# Side chain by side chain: a minibinder for a COQ10 START domain protein

The starting design is a helical minibinder of 80 residues, modelled with its third helix lying across the target, the Coenzyme Q-binding protein COQ10 START domain-containing protein. All structures and binding effects here are computed rather than measured, and may be mistaken.

Target sequence: MAGHTDNSIVIDAPLDLVWDMTNDLAGWPGLFSEYAAVEILEDTTGEQGREITFRLTMHPDEDGNVWSWVSKRVPDPRRRQVRAHRVETGPFEYMNIYWEYKPEGDGVRMRWVQDFHMKDTAPVSDDGMTEHLNRNTAVQMQLIKRKVEEAAARAKTAAGR

Starting design: MSPVDAVLEQYRSPGFFELLRSLGARAPTDPEARSWLAFALIVYKSWQRALEASGDTSDTRPEIEAALDEIIALLERLLA

Modelled complex:
């Protein structure tokens, strides 16, 4: 059996700002509460568009463990979509990520989908990981919403609005 | 199915504790095995915190709490 999550939130900010802030990997430590560092390993552009390979490192958890893994990310700015996957899969057989950005009302609906399968030897099941990811993703999306909306408000103030 | 009912399914699964102990035996010399145990500890502690915050008064809550306590205690011993 495989795991699947589909979480979304409306961010009250211009689409370009939402896109730019959430795709600025160097800024992710300020955007997500869990990420301590991002290291770009490769950033190339070919026939299929831009492809970024990067290492994520998390802040130490409550028990002092530090997590780090390599992922690959393919943003599609024309469709306002991002596809990514873990290169260093860890306890996953695979972990595939899809982000989507659509206008909704006066804001942007940002959607975060995770499709994955846990290795048979992993000590957490697909159902257990799904529940964990749904809770964690919801928390991170609320934080992202707040950070982006704060940036939007600062931009209006700087422009004299 | 309730997300916390998944804890009981995992707890009762044949071979689950054998898997944990097998990873524990490997962990001193296998960083991957150690990291899987540490990752599991994060997940099960997250479930425990969610249950504590939920206000759940169901008849199954004491059994789920006991299962989480046992899993977490074993993971902590294996990682020590």
């Amino acid at each position: 059996m495989a795991g699947h999550t589909d979480n979304s939130i409306v961010i009250d900010a211009p689409l370009d700002l939402v896109w730019d802030m959430t795709n600025d990997l160097a800024g992710w430590p300020g955007l997500f509460s869990e990420y301590a560092a991002v290291e770009i390993l490769e950033d190339t552009t070919g026939e299929q568009g831009r492809e970024i390979t990067f290492r994520l490192t998390m802040h130490p958890d409550e028990d002092g463990n530090v997590w780090s893994w390599v992922s690959k990310r393919v943003p599609d700015p024309r469709r306002r979509q991002v596809r990514a996957h873990r290169v260093e899969t860890g306890p996953f057989e695979y972990m595939n990520i899809y982000w989507e950005y659509k206008p909704e009302g006066d804001g942007v609906r940002m959607r975060w989908v995770q499709d994955f399968h846990m290795k048979d030897t992993a000590p957490v099941s697909d159902d257990g990981m799904t529940e964990h990811l749904n809770r964690n993703t919801a928390v991170q999306m609320q934080l992202i919403k707040r950070k982006v909306e704060e940036a939007a408000a600062r931009a209006k103030t700087a422009a004299g609005r | 199915m309730s997300p916390v009912d998944a804890v009981l399914e995992q707890y009762r699964s044949p071979g689950f504790f054998e898997l944990l102990r097998s990873l524990g035996a490997r962990a001193p010399t296998d960083p991957e095995a150690r990291s899987w145990l540490a990752f599991a500890l994060i997940v099960y502690k997250s479930w425990q915190r969610a249950l504590e915050a939920s206000g759940d008064t169901s008849d199954t809550r004491p059994e789920i709490e006991a299962a989480l306590d046992e899993i977490i205690a074993l993971l902590e011993r294996l990682l020590a």

On that third helix, binder Trp36, Phe39, Ala40, Ile42 and Val43 cover a largely nonpolar patch that includes target Trp67, Pro91, Pro123 and Val124. From the second helix, binder Leu19 and Leu23 lean on the target loop carrying Thr121 and Pro123.

Polar contacts surround this patch. Binder Glu32, Lys45 and Arg49 form salt bridges with target Lys119, Asp63 and Glu62, respectively, while binder Ser46 and Trp47 hydrogen-bond to Arg135 and Glu131 on a target helix.

Each step makes a mutation in the binder and compares the result with the reference, the best design so far.

## Step 1: R49L

The predicted verdict on R49L is essentially unchanged binding. Leucine at this third-helix position gives up the salt bridge to target Glu62 and finds no lasting partner. The bridge from binder Lys45 to target Asp63 also goes, while binder Ala6 and Ser46 pick up contacts with target Asp127 and His132. Those gains may offset the losses, or the bridges may contribute little. The starting design remains the reference.

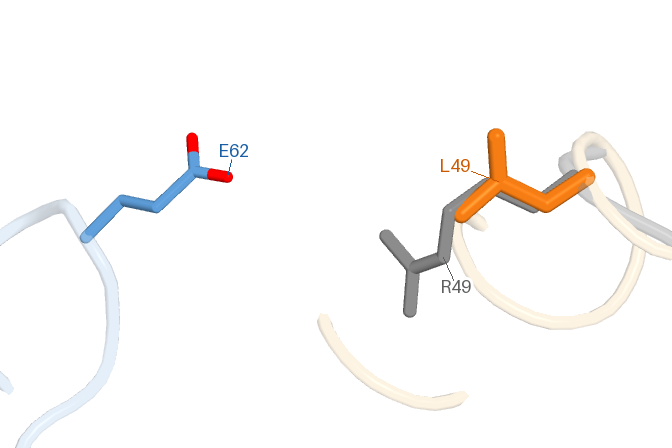
R49L beside target Glu62, with the old side chain in gray, the new one in orange and the target's residues in blue. Here and below, any dashes link polar atoms that lie close in one sampled model; the discussion ignores those that don't recur across predictions.

## Step 2: S46L

Predicted affinity for the target after S46L is reduced. Binder Ser46 hydrogen-bonds to target Arg135 through both its backbone and its side chain. Leucine removes the hydroxyl and adds nonpolar bulk beside a charged group, a plausible reason for the loss, although the variant's placement is too uncertain to show new contacts. Serine stays.

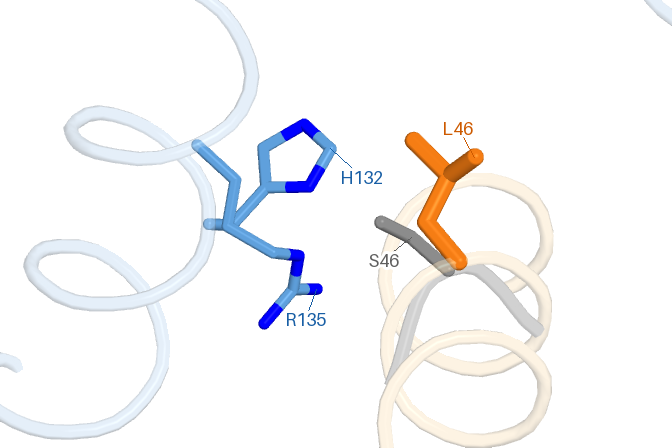
S46L, overlaid on the reference pose, with target His132 and Arg135.

## Step 3: L23Y

Introducing L23Y into the binder decreases its predicted affinity. Binder Leu23 rests against the ring of target Pro123, a natural nonpolar pairing. Tyrosine may be too large for that space, but the variant has no reliable modelled position in which to check. Leucine is kept.

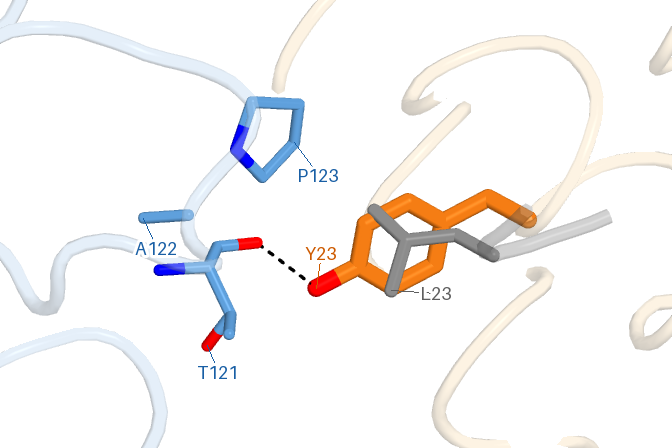
L23Y with target Thr121, Ala122 and Pro123.

## Step 4: W36L

The computed verdict on W36L is greatly improved binding. Binder Trp36 spreads across target Gly90, Pro91, Lys119, Thr121 and Pro123, whereas leucine tucks against Pro91, Thr121 and Ala122. Elsewhere, binder Phe39 gains contact with target Met118, binder Leu19 with target Pro123, and binder Ala6 with target Asp127.

Tryptophan's double ring may be too bulky between these target loops, keeping the rest of the binder from settling. Touching more residues need not mean fitting better. The W36L variant becomes the reference.

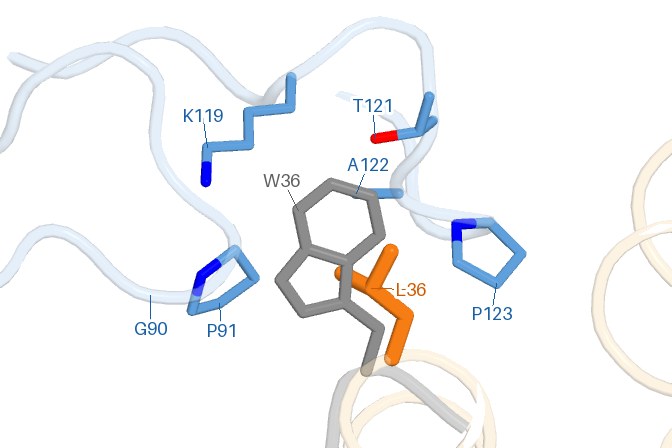
W36L among target Gly90, Pro91, Lys119, Thr121, Ala122 and Pro123.

## Step 5: L19Y

After L19Y, modelled affinity for the target is sharply reduced. In the reference, binder Leu19 lies against target Thr121 and Pro123. With tyrosine, no dependable arrangement of the complex emerges. One possibility is that a broad, rigid ring cannot adapt to the contour of this loop. The mutation is dropped.

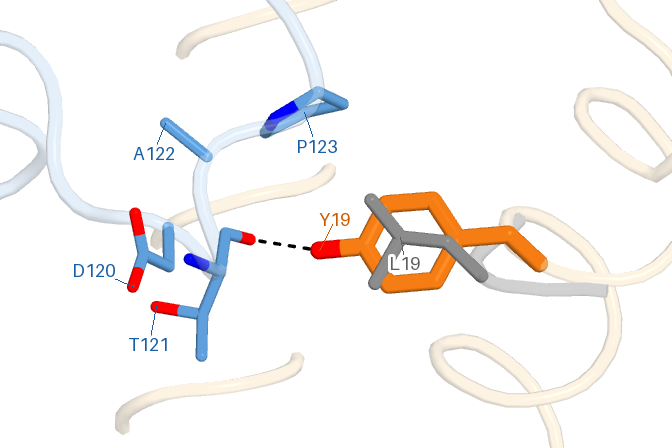
L19Y alongside target Asp120, Thr121, Ala122 and Pro123.

## Step 6: L36F

Introducing L36F leaves the binder's expected affinity about the same. Phenylalanine keeps leucine's contacts with target Pro91, Thr121 and Ala122 and adds Gly90 and Lys119, to no clear benefit. An aromatic ring is thus tolerated here, which suggests that tryptophan's drawback is its size or shape. The reference keeps Leu36.

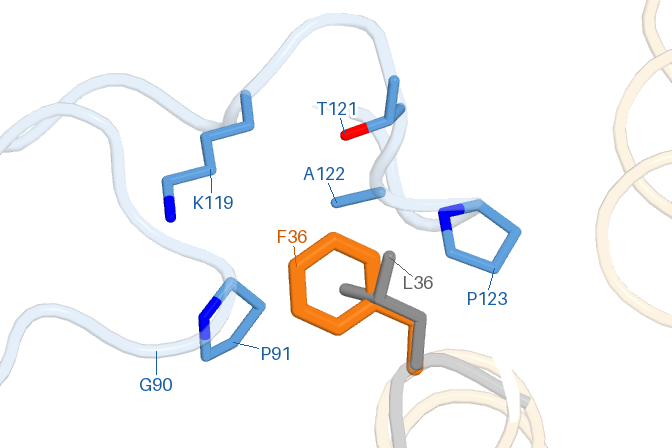
L36F with target Gly90, Pro91, Lys119, Thr121, Ala122 and Pro123.

## Step 7: W47H

For W47H, the predicted verdict is much weaker binding. Binder Trp47 lies against Gly128 on the target helix, where the absence of a side chain leaves room for a large neighbor. Histidine may be too short to span that gap, though the variant cannot be placed well enough to tell. Tryptophan stays in the reference.

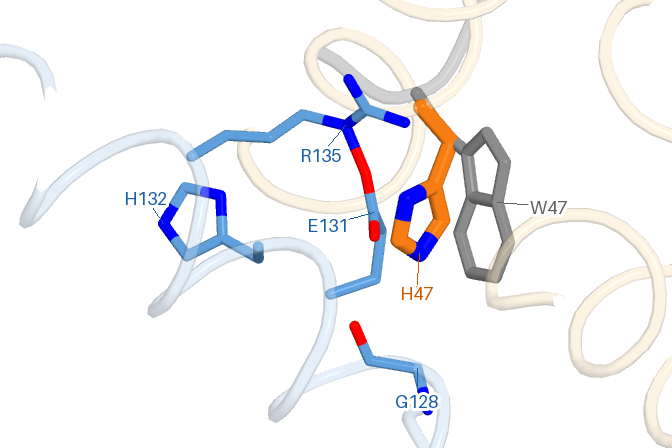
W47H facing target Gly128, Glu131, His132 and Arg135.

## Step 8: L20Y

Computed affinity after L20Y is far lower. Binder Leu20 is another second-helix residue touching target Pro123, and the way the tyrosine variant would sit is unresolved. Tyrosine has now fared poorly at binder positions 19, 20 and 23, suggesting that this face has little room for large rings. The mutation is not kept.

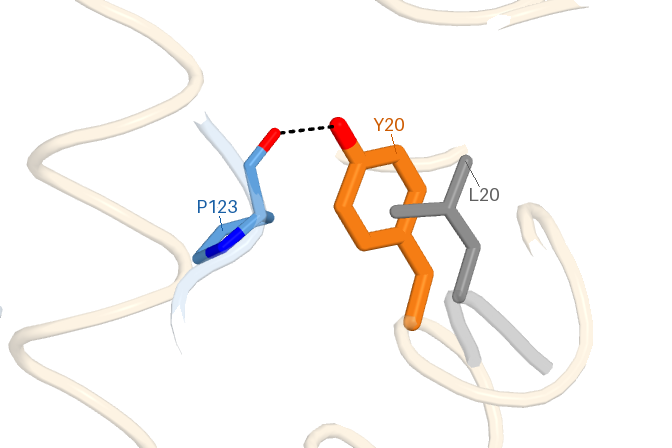
L20Y next to target Pro123.

## Step 9: M1E

Putting M1E into the binder leaves its predicted affinity roughly unchanged. Binder Met1, at the tip of the chain, only grazes target Asp127, and glutamate makes no persistent target contact. A mobile terminus can probably keep the two negative charges apart at little cost. The reference stands.

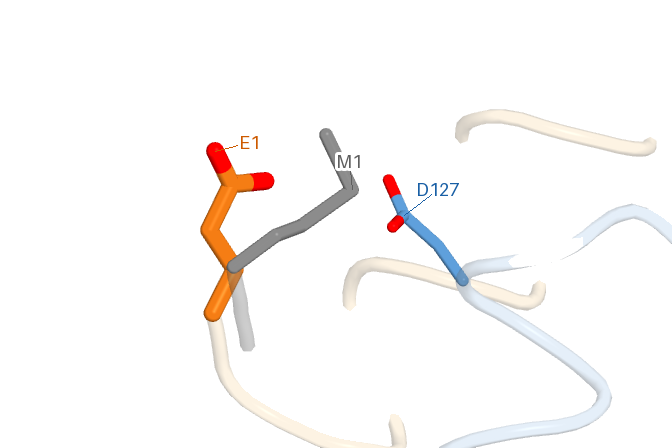
M1E with target Asp127.

## Step 10: I42R

The modelled verdict on I42R is improved binding. Binder Ile42, on the third helix, touches target Asp61 and Trp67. Arginine keeps both contacts and extends to target Met58. Its long chain can still lie against the tryptophan, and its positive charge plausibly suits the acidic loop around Asp61, although no salt bridge appears. I42R joins W36L in the new reference.

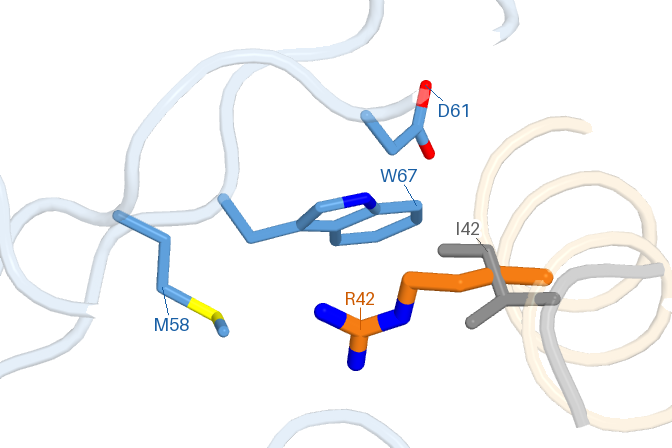
I42R with target Met58, Asp61 and Trp67.

## Step 11: R42K

Expected affinity for the target after R42K is about the same. Lysine holds on to target Asp61 and Trp67 but loses Met58. That contact therefore looks dispensable, and the advantage over isoleucine more likely comes from what lysine and arginine share: a long, flexible chain with a positive tip. Arg42 is carried forward.

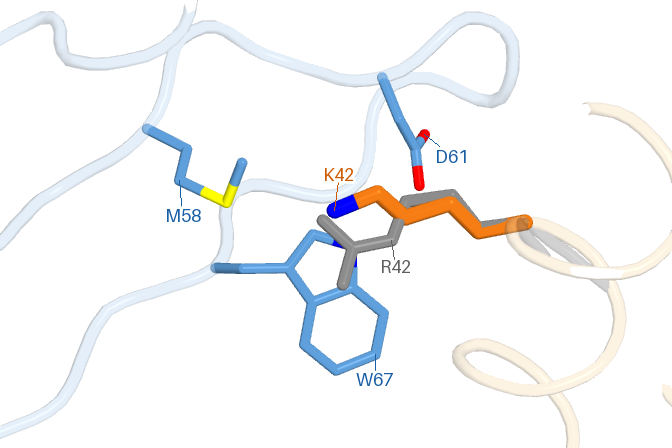
R42K beside target Met58, Asp61 and Trp67.

## Step 12: M1K

Introducing M1K makes no clear difference to the binder's computed affinity. Lysine turns methionine's glancing contact with target Asp127 into a salt bridge. A charge pair at a loose chain end must compete with water and restrict motion, which may cancel its benefit. Neither charge helps at this position, and Met1 stays.

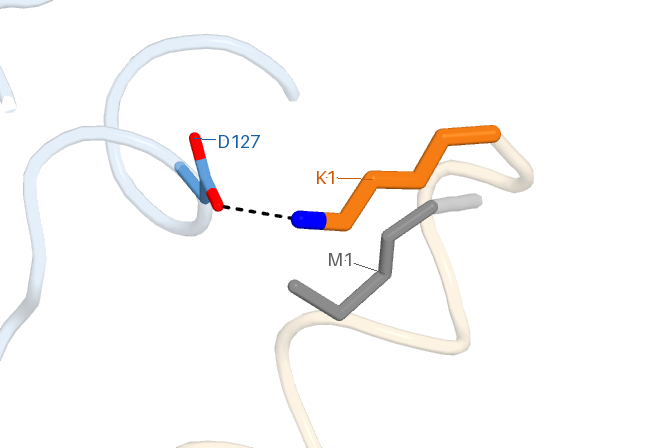
M1K with target Asp127.

## Step 13: L19K

The verdict on L19K is little change in predicted binding. Where leucine rests on target Thr121 and Pro123, lysine keeps the Pro123 contact and hydrogen-bonds to the backbone of target Asp120 and Ala122. This looks like an even trade of packing for polar contacts. Unlike tyrosine, a slender, flexible chain seems able to follow the loop. The reference retains Leu19.

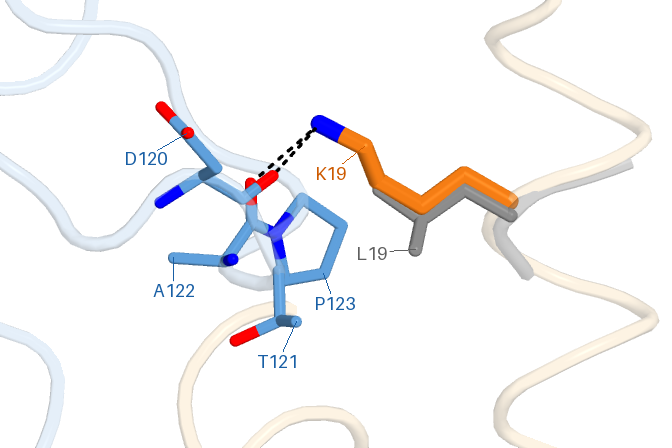
L19K alongside target Asp120, Thr121, Ala122 and Pro123.

## Step 14: F39I

Affinity for the target after F39I is predicted to fall. Binder Phe39 sits at the heart of the nonpolar patch, among target Trp67, Pro91, Met118, Val124 and Met129. Isoleucine reaches only Trp67 and Pro91, and binder Arg42 also loses its hold on target Asp61 and Trp67.

A new hydrogen bond from binder Ser46 to target His132 apparently cannot compensate. This pocket seems to need the ring's reach, and Phe39 is kept.

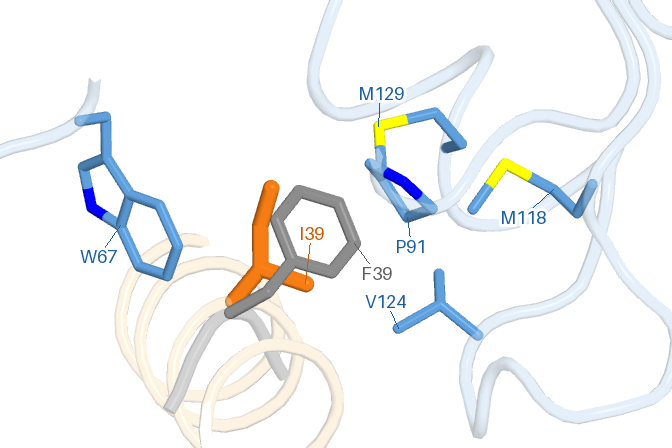
F39I among target Trp67, Pro91, Met118, Val124 and Met129.

## Step 15: R49H

Bringing R49H into the binder leaves its modelled affinity much as it was. Histidine replaces the salt bridge to target Glu62 with a hydrogen bond and close packing against the same residue. Since leucine is also tolerated here, a positive charge at binder position 49 appears optional. Arginine remains.

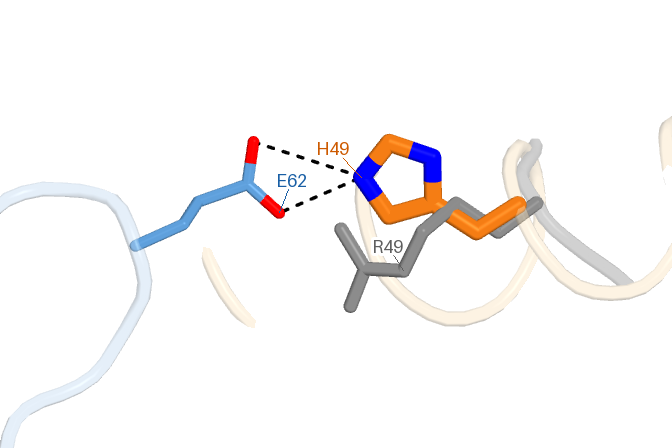
R49H next to target Glu62.

## Step 16: A38L

The computed verdict on A38L is roughly unchanged binding. Binder Ala38, on the third helix, already touches target Trp67, and leucine does the same without finding another partner. There seems to be room for extra nonpolar bulk but no reward for it, so alanine stays.

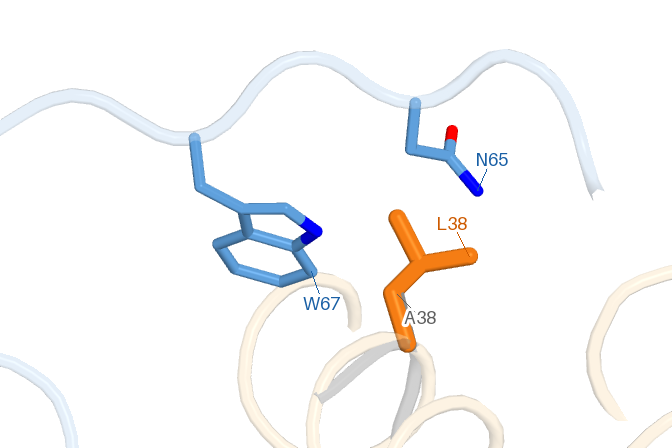
A38L with target Asn65 and Trp67.

## Step 17: W47R

Predicted affinity for the target after W47R is improved. In the current reference, binder Trp47 lies against target Gly128 and hydrogen-bonds to Glu131. Arginine exchanges these contacts for a salt bridge with Glu131. Meanwhile, binder Tyr44 gains contact with target Val124, and binder Pro3 loses contact with target Glu131.

Arginine offers both the reach that histidine lacks and a full positive charge, which may explain why the two replacements fare so differently. W47R enters the reference.

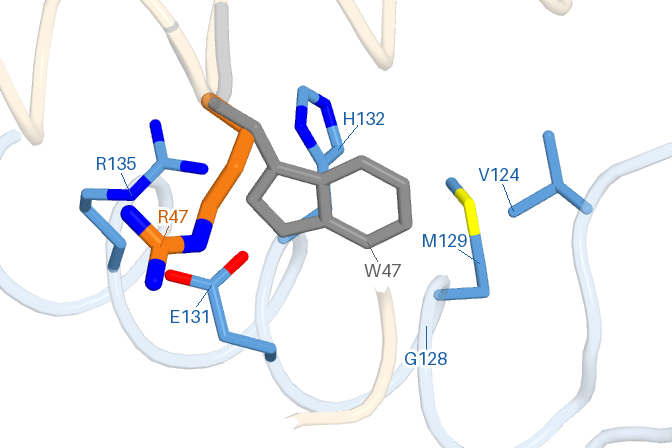
W47R with target Val124, Gly128, Met129, Glu131, His132 and Arg135.

## Step 18: L19K

Introducing L19K into the binder that now carries Arg47 leaves its predicted affinity about the same. As before, lysine gives up leucine's contact with target Thr121, keeps Pro123 and hydrogen-bonds to the backbone of Asp120 and Ala122. The change at binder position 47 does not seem to alter this trade, and Leu19 stays.

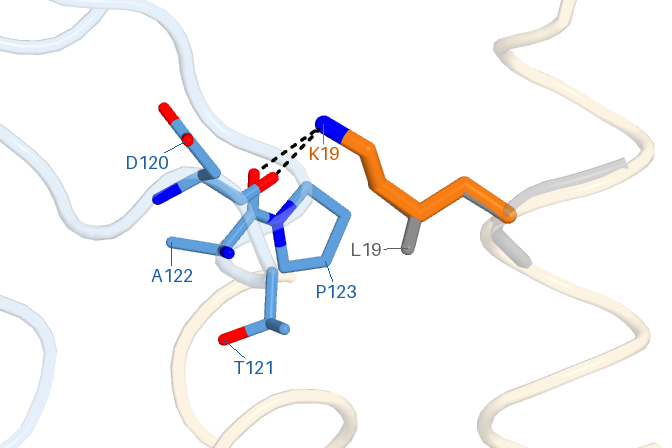
L19K with target Asp120, Thr121, Ala122 and Pro123.

## The resulting design: W36L, I42R and W47R

The best design of the series carries W36L, I42R and W47R, all on the third helix. It has a well-defined modelled interface and is predicted to bind far better than the starting design, with W36L giving the largest single gain.

Final design: MSPVDAVLEQYRSPGFFELLRSLGARAPTDPEARSLLAFALRVYKSRQRALEASGDTSDTRPEIEAALDEIIALLERLLA

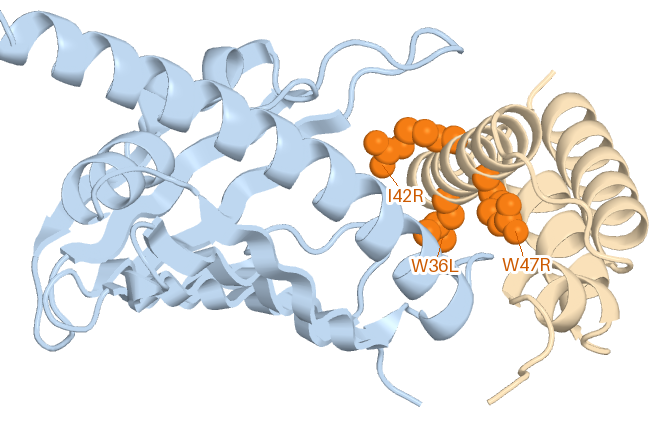
The whole final complex, with the target in pale blue, the binder in pale orange and the side chains changed by W36L, I42R and W47R as orange spheres.

## What this target wants from a binder

The predictions favor a nonpolar center with carefully sized side chains. Binder position 39 does better with phenylalanine than isoleucine, reaching target Met118, Val124 and Met129 as well as Trp67 and Pro91. Position 36 prefers leucine or phenylalanine to tryptophan. Against target Pro123, leucines suit binder positions 19, 20 and 23, with lysine an acceptable alternative at 19.

Around that center, they favor long, positive side chains near the target's acidic residues: arginine or lysine at binder position 42, beside target Asp61 and Trp67, and arginine at 47, paired with target Glu131. A small, hydrogen-bonding serine suits binder position 46, opposite target Arg135. The changes tried at binder positions 1, 38 and 49 make little difference, even when they add a salt bridge.

The choices to avoid, as far as the predictions go, are tyrosine on the contact face of the binder's second helix, tryptophan at 36, isoleucine at 39, leucine at 46 and histidine at 47.